The target is a type II toxin-antitoxin system VapC family toxin from Adlercreutzia.

Target sequence: MTQEHPVLLLDTNIWMDNYFAHRPFCQESRELIAYAIEENLTLAYAATSTKDLFFLASSELKRLARQAAGSLSEESARACSSLAWGFLQNMTEIAVAVPVGEPQIWLATHYRGLHEDYEDDLILAAAESSKADYLVTNDKALFGKASIPTFTSPDMLAYFAMQNPAAGL

Starting minibinder sequence: RRRRFSFFFFFSDEFIEIALAVIELFLPAFLNDDDKEVDEDDRRQLLEQLREIVERLLESTDNPELRERGEKIREKLDEKEEELDER

Predicted complex (target, then binder):
């Protein structure tokens, strides 16, 4: 069965770019996600990205708050976690989870001969087992390791702009 | 470019209400002007982040009460950002 809507698997760093204004590629990530929704592409995340996004987002919000106020109260820390829950909920509502269970873990441990970074191997396993059409990441270590087309967010936008000039990218 | 206005309703109104209340409650603590130890760039970075959050919440609701609260918070953030730019 051939899927009619291409699957775009976004690595956790792309989701972080989407939610954090100070990151250099925030705009590109936001535009890419908006494009995918508008063009009916399927946005996806590896199931492990739920844990990673929550941890990284809550930690980053706490860092920003601490730096801006000079300290971080328990109340402010709880506020940061509440906002990170919102980011997580948003991701799970606009995208679909790709499984990371026993088959993907088995694949990731066998990728070790190609790439030592276990977290990267999990993303590669998720992308390949779900038959994602594209993997989007800012982690250059994944380039050349994946068996599917892999792009940064700016390059993914440029690719879509050439394929669909009417989209106004 | 023409801005696409899209209501995907990514956040429930219940969550939006909680998030706006959280931001309202902690906005003075996040933006303490009297602390000379705090770098202006660090404050600008937080303001940018809070603005991004508020924009996403406003995109998620048509509820006029929630929109009014979010717009007031955005206004306060704009005022603080302008104050930093004048320095």
């Amino acid at each position: 069965m051939t899927q009619e809507h291409p699957v775009l698997l976004l690595d956790t760093n792309i989701w972080m770019d989407n939610y954090f204004a100070h990151r250099p590629f925030c705009q590109e990530s936001r535009e890419l996600i908006a494009y995918a929704i508008e063009e009916n592409l399927t946005l996806a995340y590896a199931a492990t990205s739920t844990k990673d996004l929550f941890f990284l987002a809550s930690s980053e919000l706490k860092r920003l708050a601490r730096q801006a106020a000079g300290s971080l109260s328990e109340e402010s820390a709880r506020a940061c976690s509440s906002l990170a829950w919102g980011f997580l909920q948003n991701m799970t509502e606009i995208a679909v989870a790709v499984p990371v269970g026993e088959p993907q873990i088995w694949l990731a441990t066998h990728y070790r001969g190609l790439h030592e970074d276990y977290e990267d191997d999990l993303i590669l396993a998720a992308a390949e087992s779900s038959k994602a059409d594209y993997l989007v990441t800012n982690d250059k270590a994944l380039f050349g390791k994946a068996s599917i087309p892999t792009f940064t967010s700016p390059d993914m936008l440029a690719y879509f702009a050439m394929q669909n000039p009417a989209a106004g990218l | 470019r023409r801005r696409r206005f899209s209501f995907f309703f990514f956040f429930s109104d219940e969550f939006i209400e909680i998030a706006l209340a959280v931001i309202e409650l902690f906005l003075p603590a996040f933006l303490n002007d009297d602390d000379k130890e705090v770098d202006e760039d660090d404050r600008r970075q937080l303001l940018e982040q809070l603005r991004e959050i508020v924009e996403r919440l406003l995109e998620s609701t048509d509820n006029p009460e929630l929109r009014e609260r979010g717009e007031k918070i955005r206004e306060k953030l704009d005022e603080k950002e302008e104050e930093l730019d004048e320095r």

All structures and effects on binding here are computed predictions, not measurements.

How does F26K, in the binder's first helix, compare with the starting design, the initial baseline?

Result: It is predicted to weaken binding greatly, and the baseline stays. F26 rests against target E75 and A79, whereas the lysine candidate cannot be placed reliably. Although lysine could in principle pair with the glutamate, this site seems to need a broad nonpolar surface.

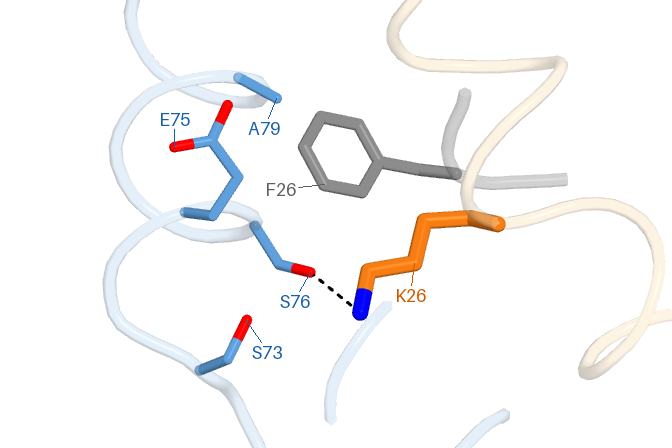
F26K near target E75, S76 and A79, with the old side chain gray, the new one orange and target residues blue. Throughout, dashed lines are the polar contacts of just the one model drawn; the discussion ignores those that don't recur across predictions.

What does A19M, also in the first helix, do?

Result: Predicted affinity is higher, and this becomes the baseline. Alanine only grazes target L83, while methionine packs against both L83 and G86. Glycine has no side chain, so it plausibly leaves a hollow that the long, flexible methionine fills. Binder F15 and V22 also gain contacts, with target Q89 and S82 respectively.

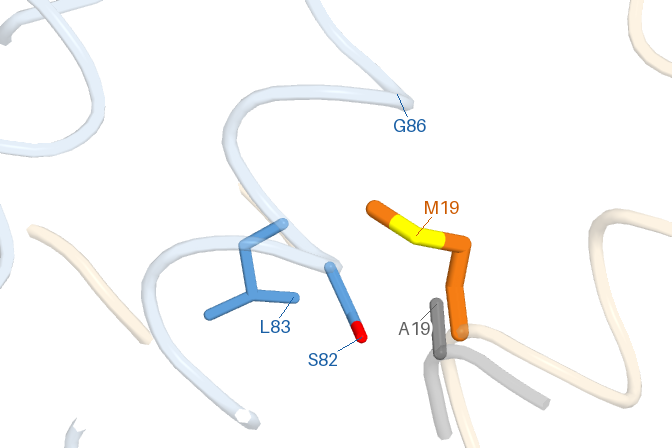
A19M beside target S82, L83 and G86.

What happens when F5E, in the N-terminal loop, is combined with F30L in the first helix?

Result: Predicted binding is about the same, so neither mutation is kept. Binder position 5 loses its contact with target E31. Leucine at 30 gives up the ring's packing on target A65, S76 and A79, and just brushes A68. The binder shifts, bringing its F26 against target C80 and L83, which may offset the losses.

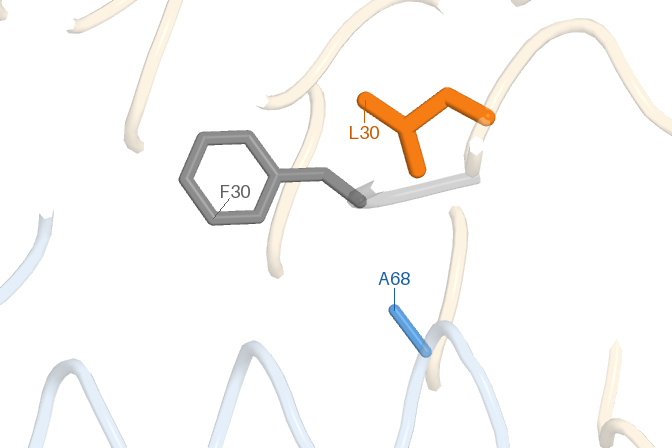
F30L near target A68, with the old binder superimposed on the new pose.

How does a candidate with V22F and F30L in the first helix and L46R in the second fare?

Result: It is strongly disfavored by the calculation and is dropped. No dependable bound arrangement emerges. In the baseline, binder V22 sits against target A79, S82 and L83, and binder L46 against L64, A65 and A68. A ring could crowd the first site, and arginine would put charge on the nonpolar second one, but these effects cannot be separated from each other or from F30L.

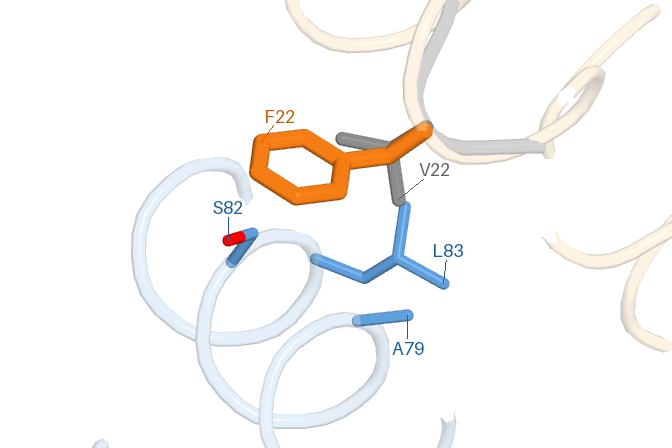
V22F with target A79, S82 and L83, the candidate overlaid on the baseline's pose.

What is the effect of R3K, near the binder's N-terminus?

Result: Predicted affinity is essentially unchanged, and the baseline stands. Arginine makes only a glancing contact with target E38, and lysine has no consistent partner. Swapping one positive side chain for another probably matters little at such a peripheral position.

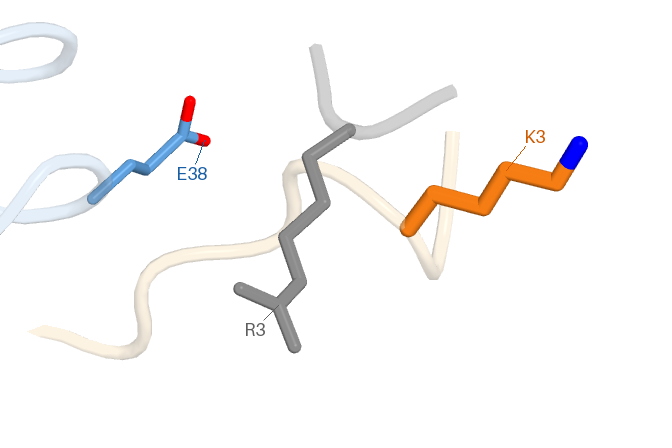
R3K near target E38.

How does Q45E, in the second helix, affect the design?

Result: The predicted effect is negative, so Q45 stays. Glutamine packs on target H22 and L64. Glutamate keeps L64 and forms a salt bridge with target R63, but loses H22. The ion pair may not repay that loss and the cost of partly burying a charge.

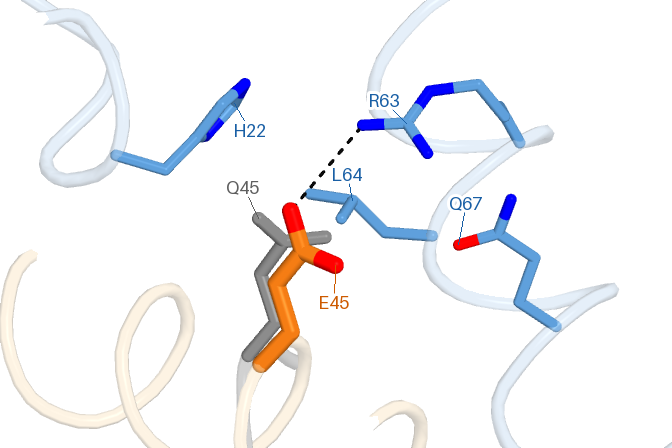
Q45E among target H22, R63, L64 and Q67.

What about I53Q, further along that helix?

Result: This candidate is predicted to bind worse and is set aside. Both side chains touch target F87, but a polar amide is probably a poorer partner for the aromatic ring than isoleucine's hydrocarbon. Elsewhere, binder F30 loses contact with target S76.

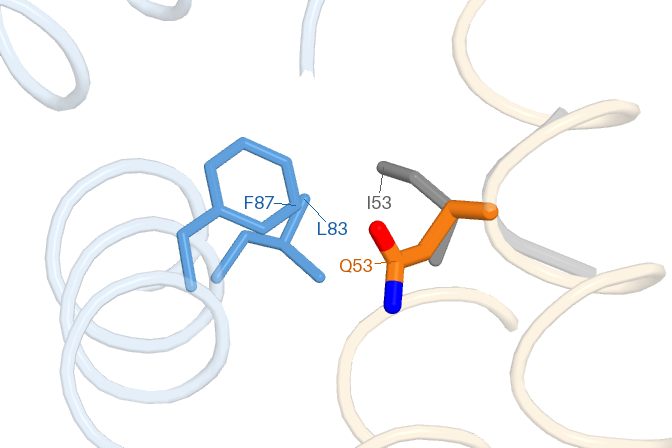
I53Q beside target L83 and F87.

What follows from pairing F7Y in the N-terminal loop with Q49L in the second helix?

Result: Predicted affinity is far lower, and the baseline is retained. The candidate has no trustworthy pose. In the baseline, binder F7 lies against target R30, while binder Q49 hydrogen-bonds to the backbone of target Y19 and A21 and packs on F20 and L64. Leucine cannot make those hydrogen bonds and might leave backbone groups unsatisfied, although tyrosine's added hydroxyl could also contribute.

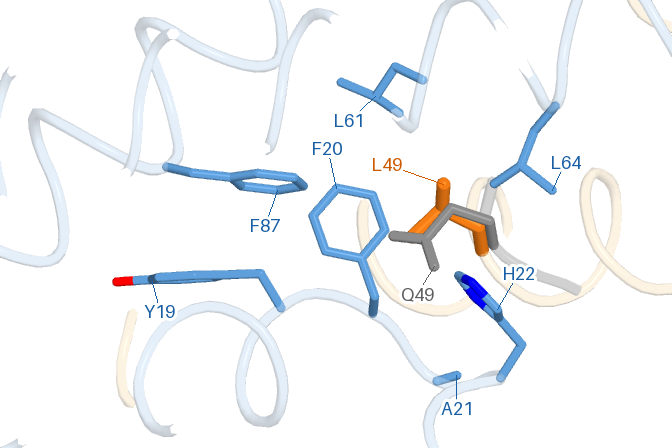
Q49L among target Y19, F20, A21 and L64.

How do F15Q and V22A, both in the first helix, perform together?

Result: The pair is predicted to strengthen binding, and both enter the baseline. Glutamine at 15 gives up phenylalanine's contact with target G86, keeps Q89 and adds a hydrogen bond to E93, a sensible match for this polar edge. Alanine at 22 retains target A79 and L83 but loses S82, and its small size may let the helix settle closer. Either mutation could account for the gain.

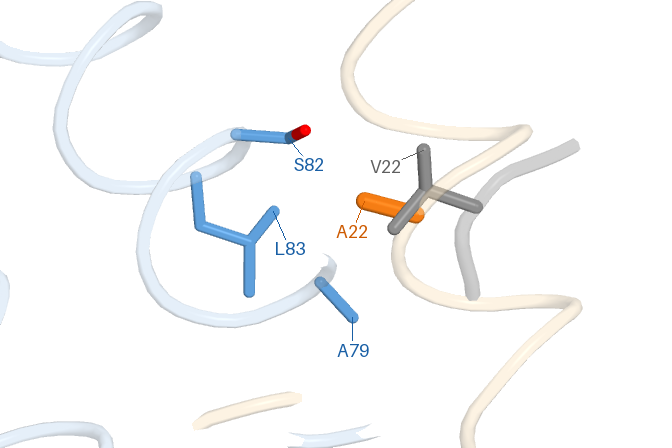
V22A facing target A79, S82 and L83.

What does M19I do in the first helix?

Result: The calculation heavily disfavors it, so methionine remains. Both residues contact target L83 and G86, and the loss of a hydrogen bond between binder R56 and target N18 does not readily explain so large a drop. Isoleucine branches next to the backbone and may fit poorly where the slender methionine can adapt.

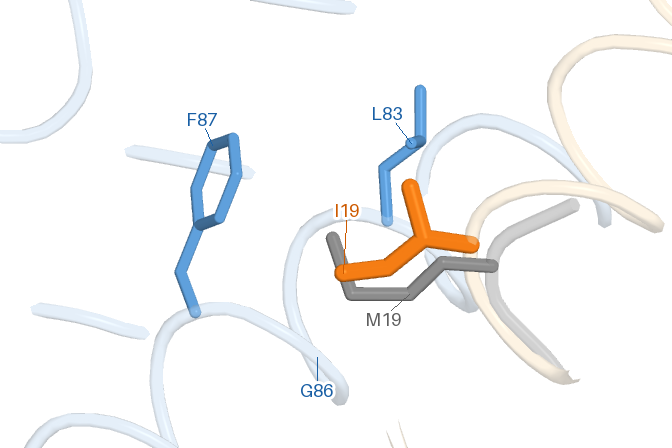
M19I against target L83, G86 and F87.

How does F11L, in the loop before the first helix, fare?

Result: It is predicted to bind better and is carried forward. Phenylalanine packs on target G86 and N90, whereas leucine packs on Q89 and N90. Binder F9 also gains contact with target F87, so the smaller side chain may help the loop lie along the target's helix.

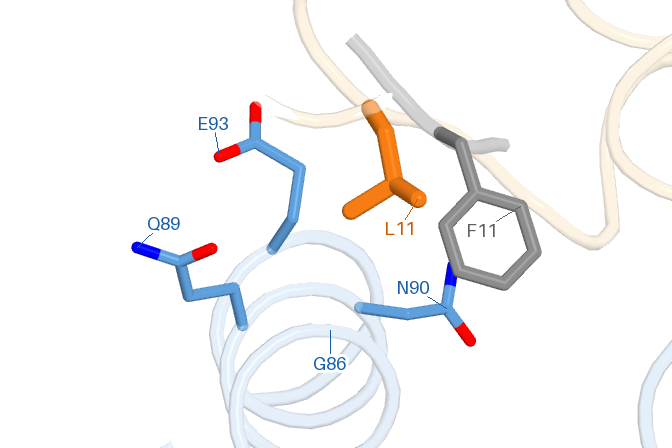
F11L near target G86, Q89 and N90.

What comes of combining S6I and F10G in the N-terminal loop with L25V in the first helix?

Result: The predicted effect is positive, and all three join the baseline. Binder position 6 has no steady contact before or after. Glycine at 10 nearly abandons target E93, while valine at 25 keeps target A79 and adds E75. The loop rearranges, perhaps helped by glycine's flexibility: binder F5 gains target A34 and I37, and binder F7 gains N18, as binder F9 loses packing on Y19, F87 and N90. No single mutation can be credited.

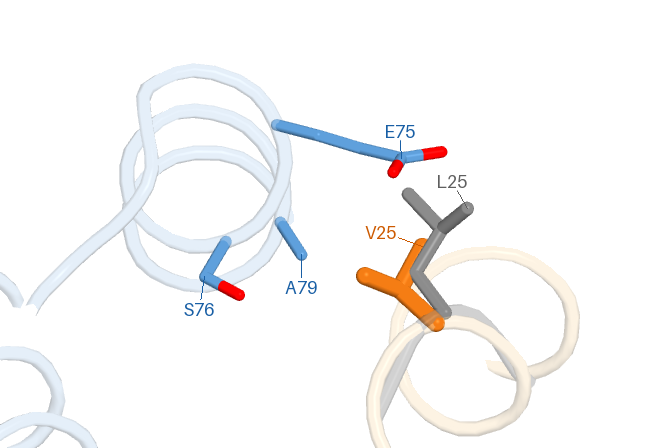
L25V beside target E75, S76 and A79.

What is the effect of A22I in the first helix?

Result: Predicted affinity falls sharply, and alanine is kept. A22 nestles against target A79 and L83, but with isoleucine no convincing complex is found. Space here appears limited: valine is accommodated in earlier baselines, yet both candidates with something larger fare very poorly.

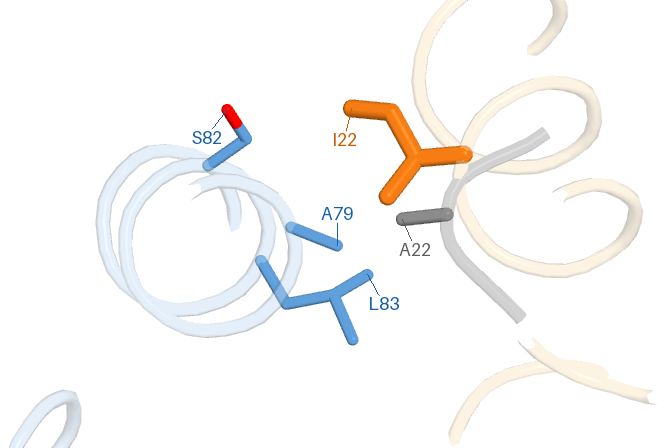
A22I facing target A79, S82 and L83.

How does L31E in the first helix work alongside Q49T in the second?

Result: The calculation sees little difference, and the baseline holds. Binder position 31 has no steady target contact in either form. The shorter threonine keeps target L64 but loses F20 and the backbone hydrogen bonds to Y19 and A21. Those bonds therefore seem dispensable in this setting, unless L31E compensates indirectly.

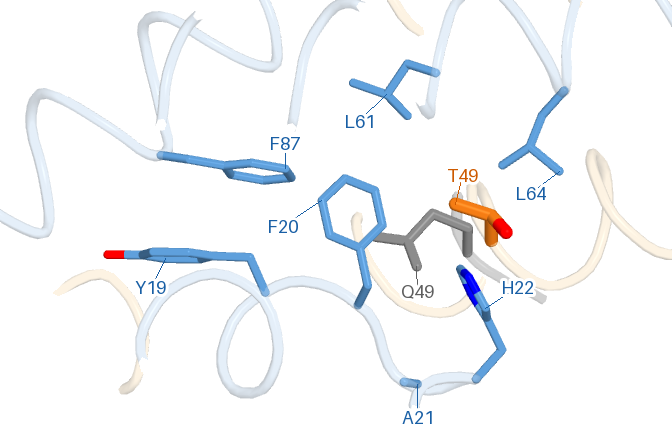
Q49T near target Y19, F20, A21 and L64.

What if Q49T is instead combined with D33A and D39N, in the loop between the first two helices?

Result: This combination is predicted to weaken binding and is not adopted. Neither aspartate has a steady partner, whereas the new alanine touches target A69 and the asparagine makes a backbone-to-backbone hydrogen bond with target Q67. Threonine packs on target F20 and hydrogen-bonds to H22, giving up L64 and glutamine's backbone bonds. Meanwhile, binder F5 loses target I37, and binder F7 loses N18 and Y19. These losses may outweigh the new contacts, but cannot be assigned to one mutation.

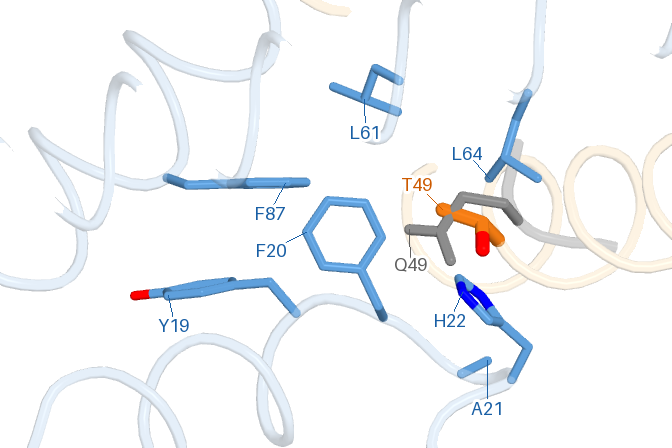
Q49T near target F20, H22 and L64.

The best design overall carries S6I, F10G, F11L, F15Q, A19M, A22 in place of V22, and L25V, and is predicted to bind far better than the start.

Final sequence: RRRRFIFFFGLSDEQIEIMLAAIEVFLPAFLNDDDKEVDEDDRRQLLEQLREIVERLLESTDNPELRERGEKIREKLDEKEEELDER

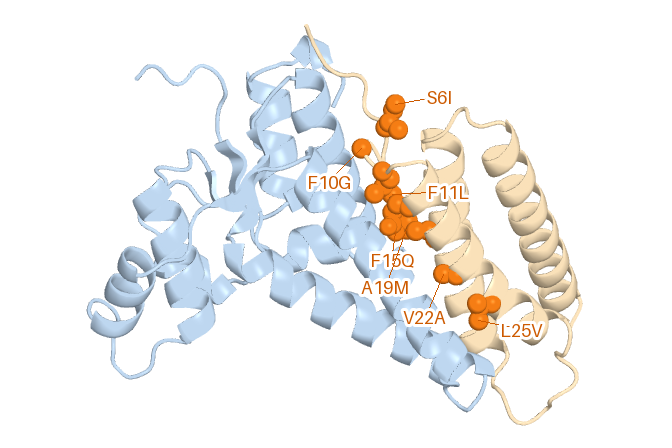
The final complex, with the target pale blue, the binder pale orange and side chains that differ from the start as orange spheres.

The predictions favor a nonpolar core fitted closely to the target helix bearing A79, L83, G86 and F87. On the binder, that means a large aromatic at 26, a small residue at 22, flexible methionine at 19 and hydrophobic isoleucine at 53. Binder L46 and V38 extend this surface over the target's L64 to A69 stretch, while the loop phenylalanines at 5, 7 and 8 cover target I37, Y19 and F87.

Around that core, the calculations favor leucine at binder 11 and neutral glutamine at 45. Glutamine at 15 suits the polar edge near target Q89, though it is never tested alone. Glutamine at 49 reaches the target backbone, although threonine can be tolerated. The predictions argue against lysine at 26, side chains larger than valine at 22, isoleucine at 19, glutamine at 53 and glutamate at 45, even when that glutamate gains a salt bridge.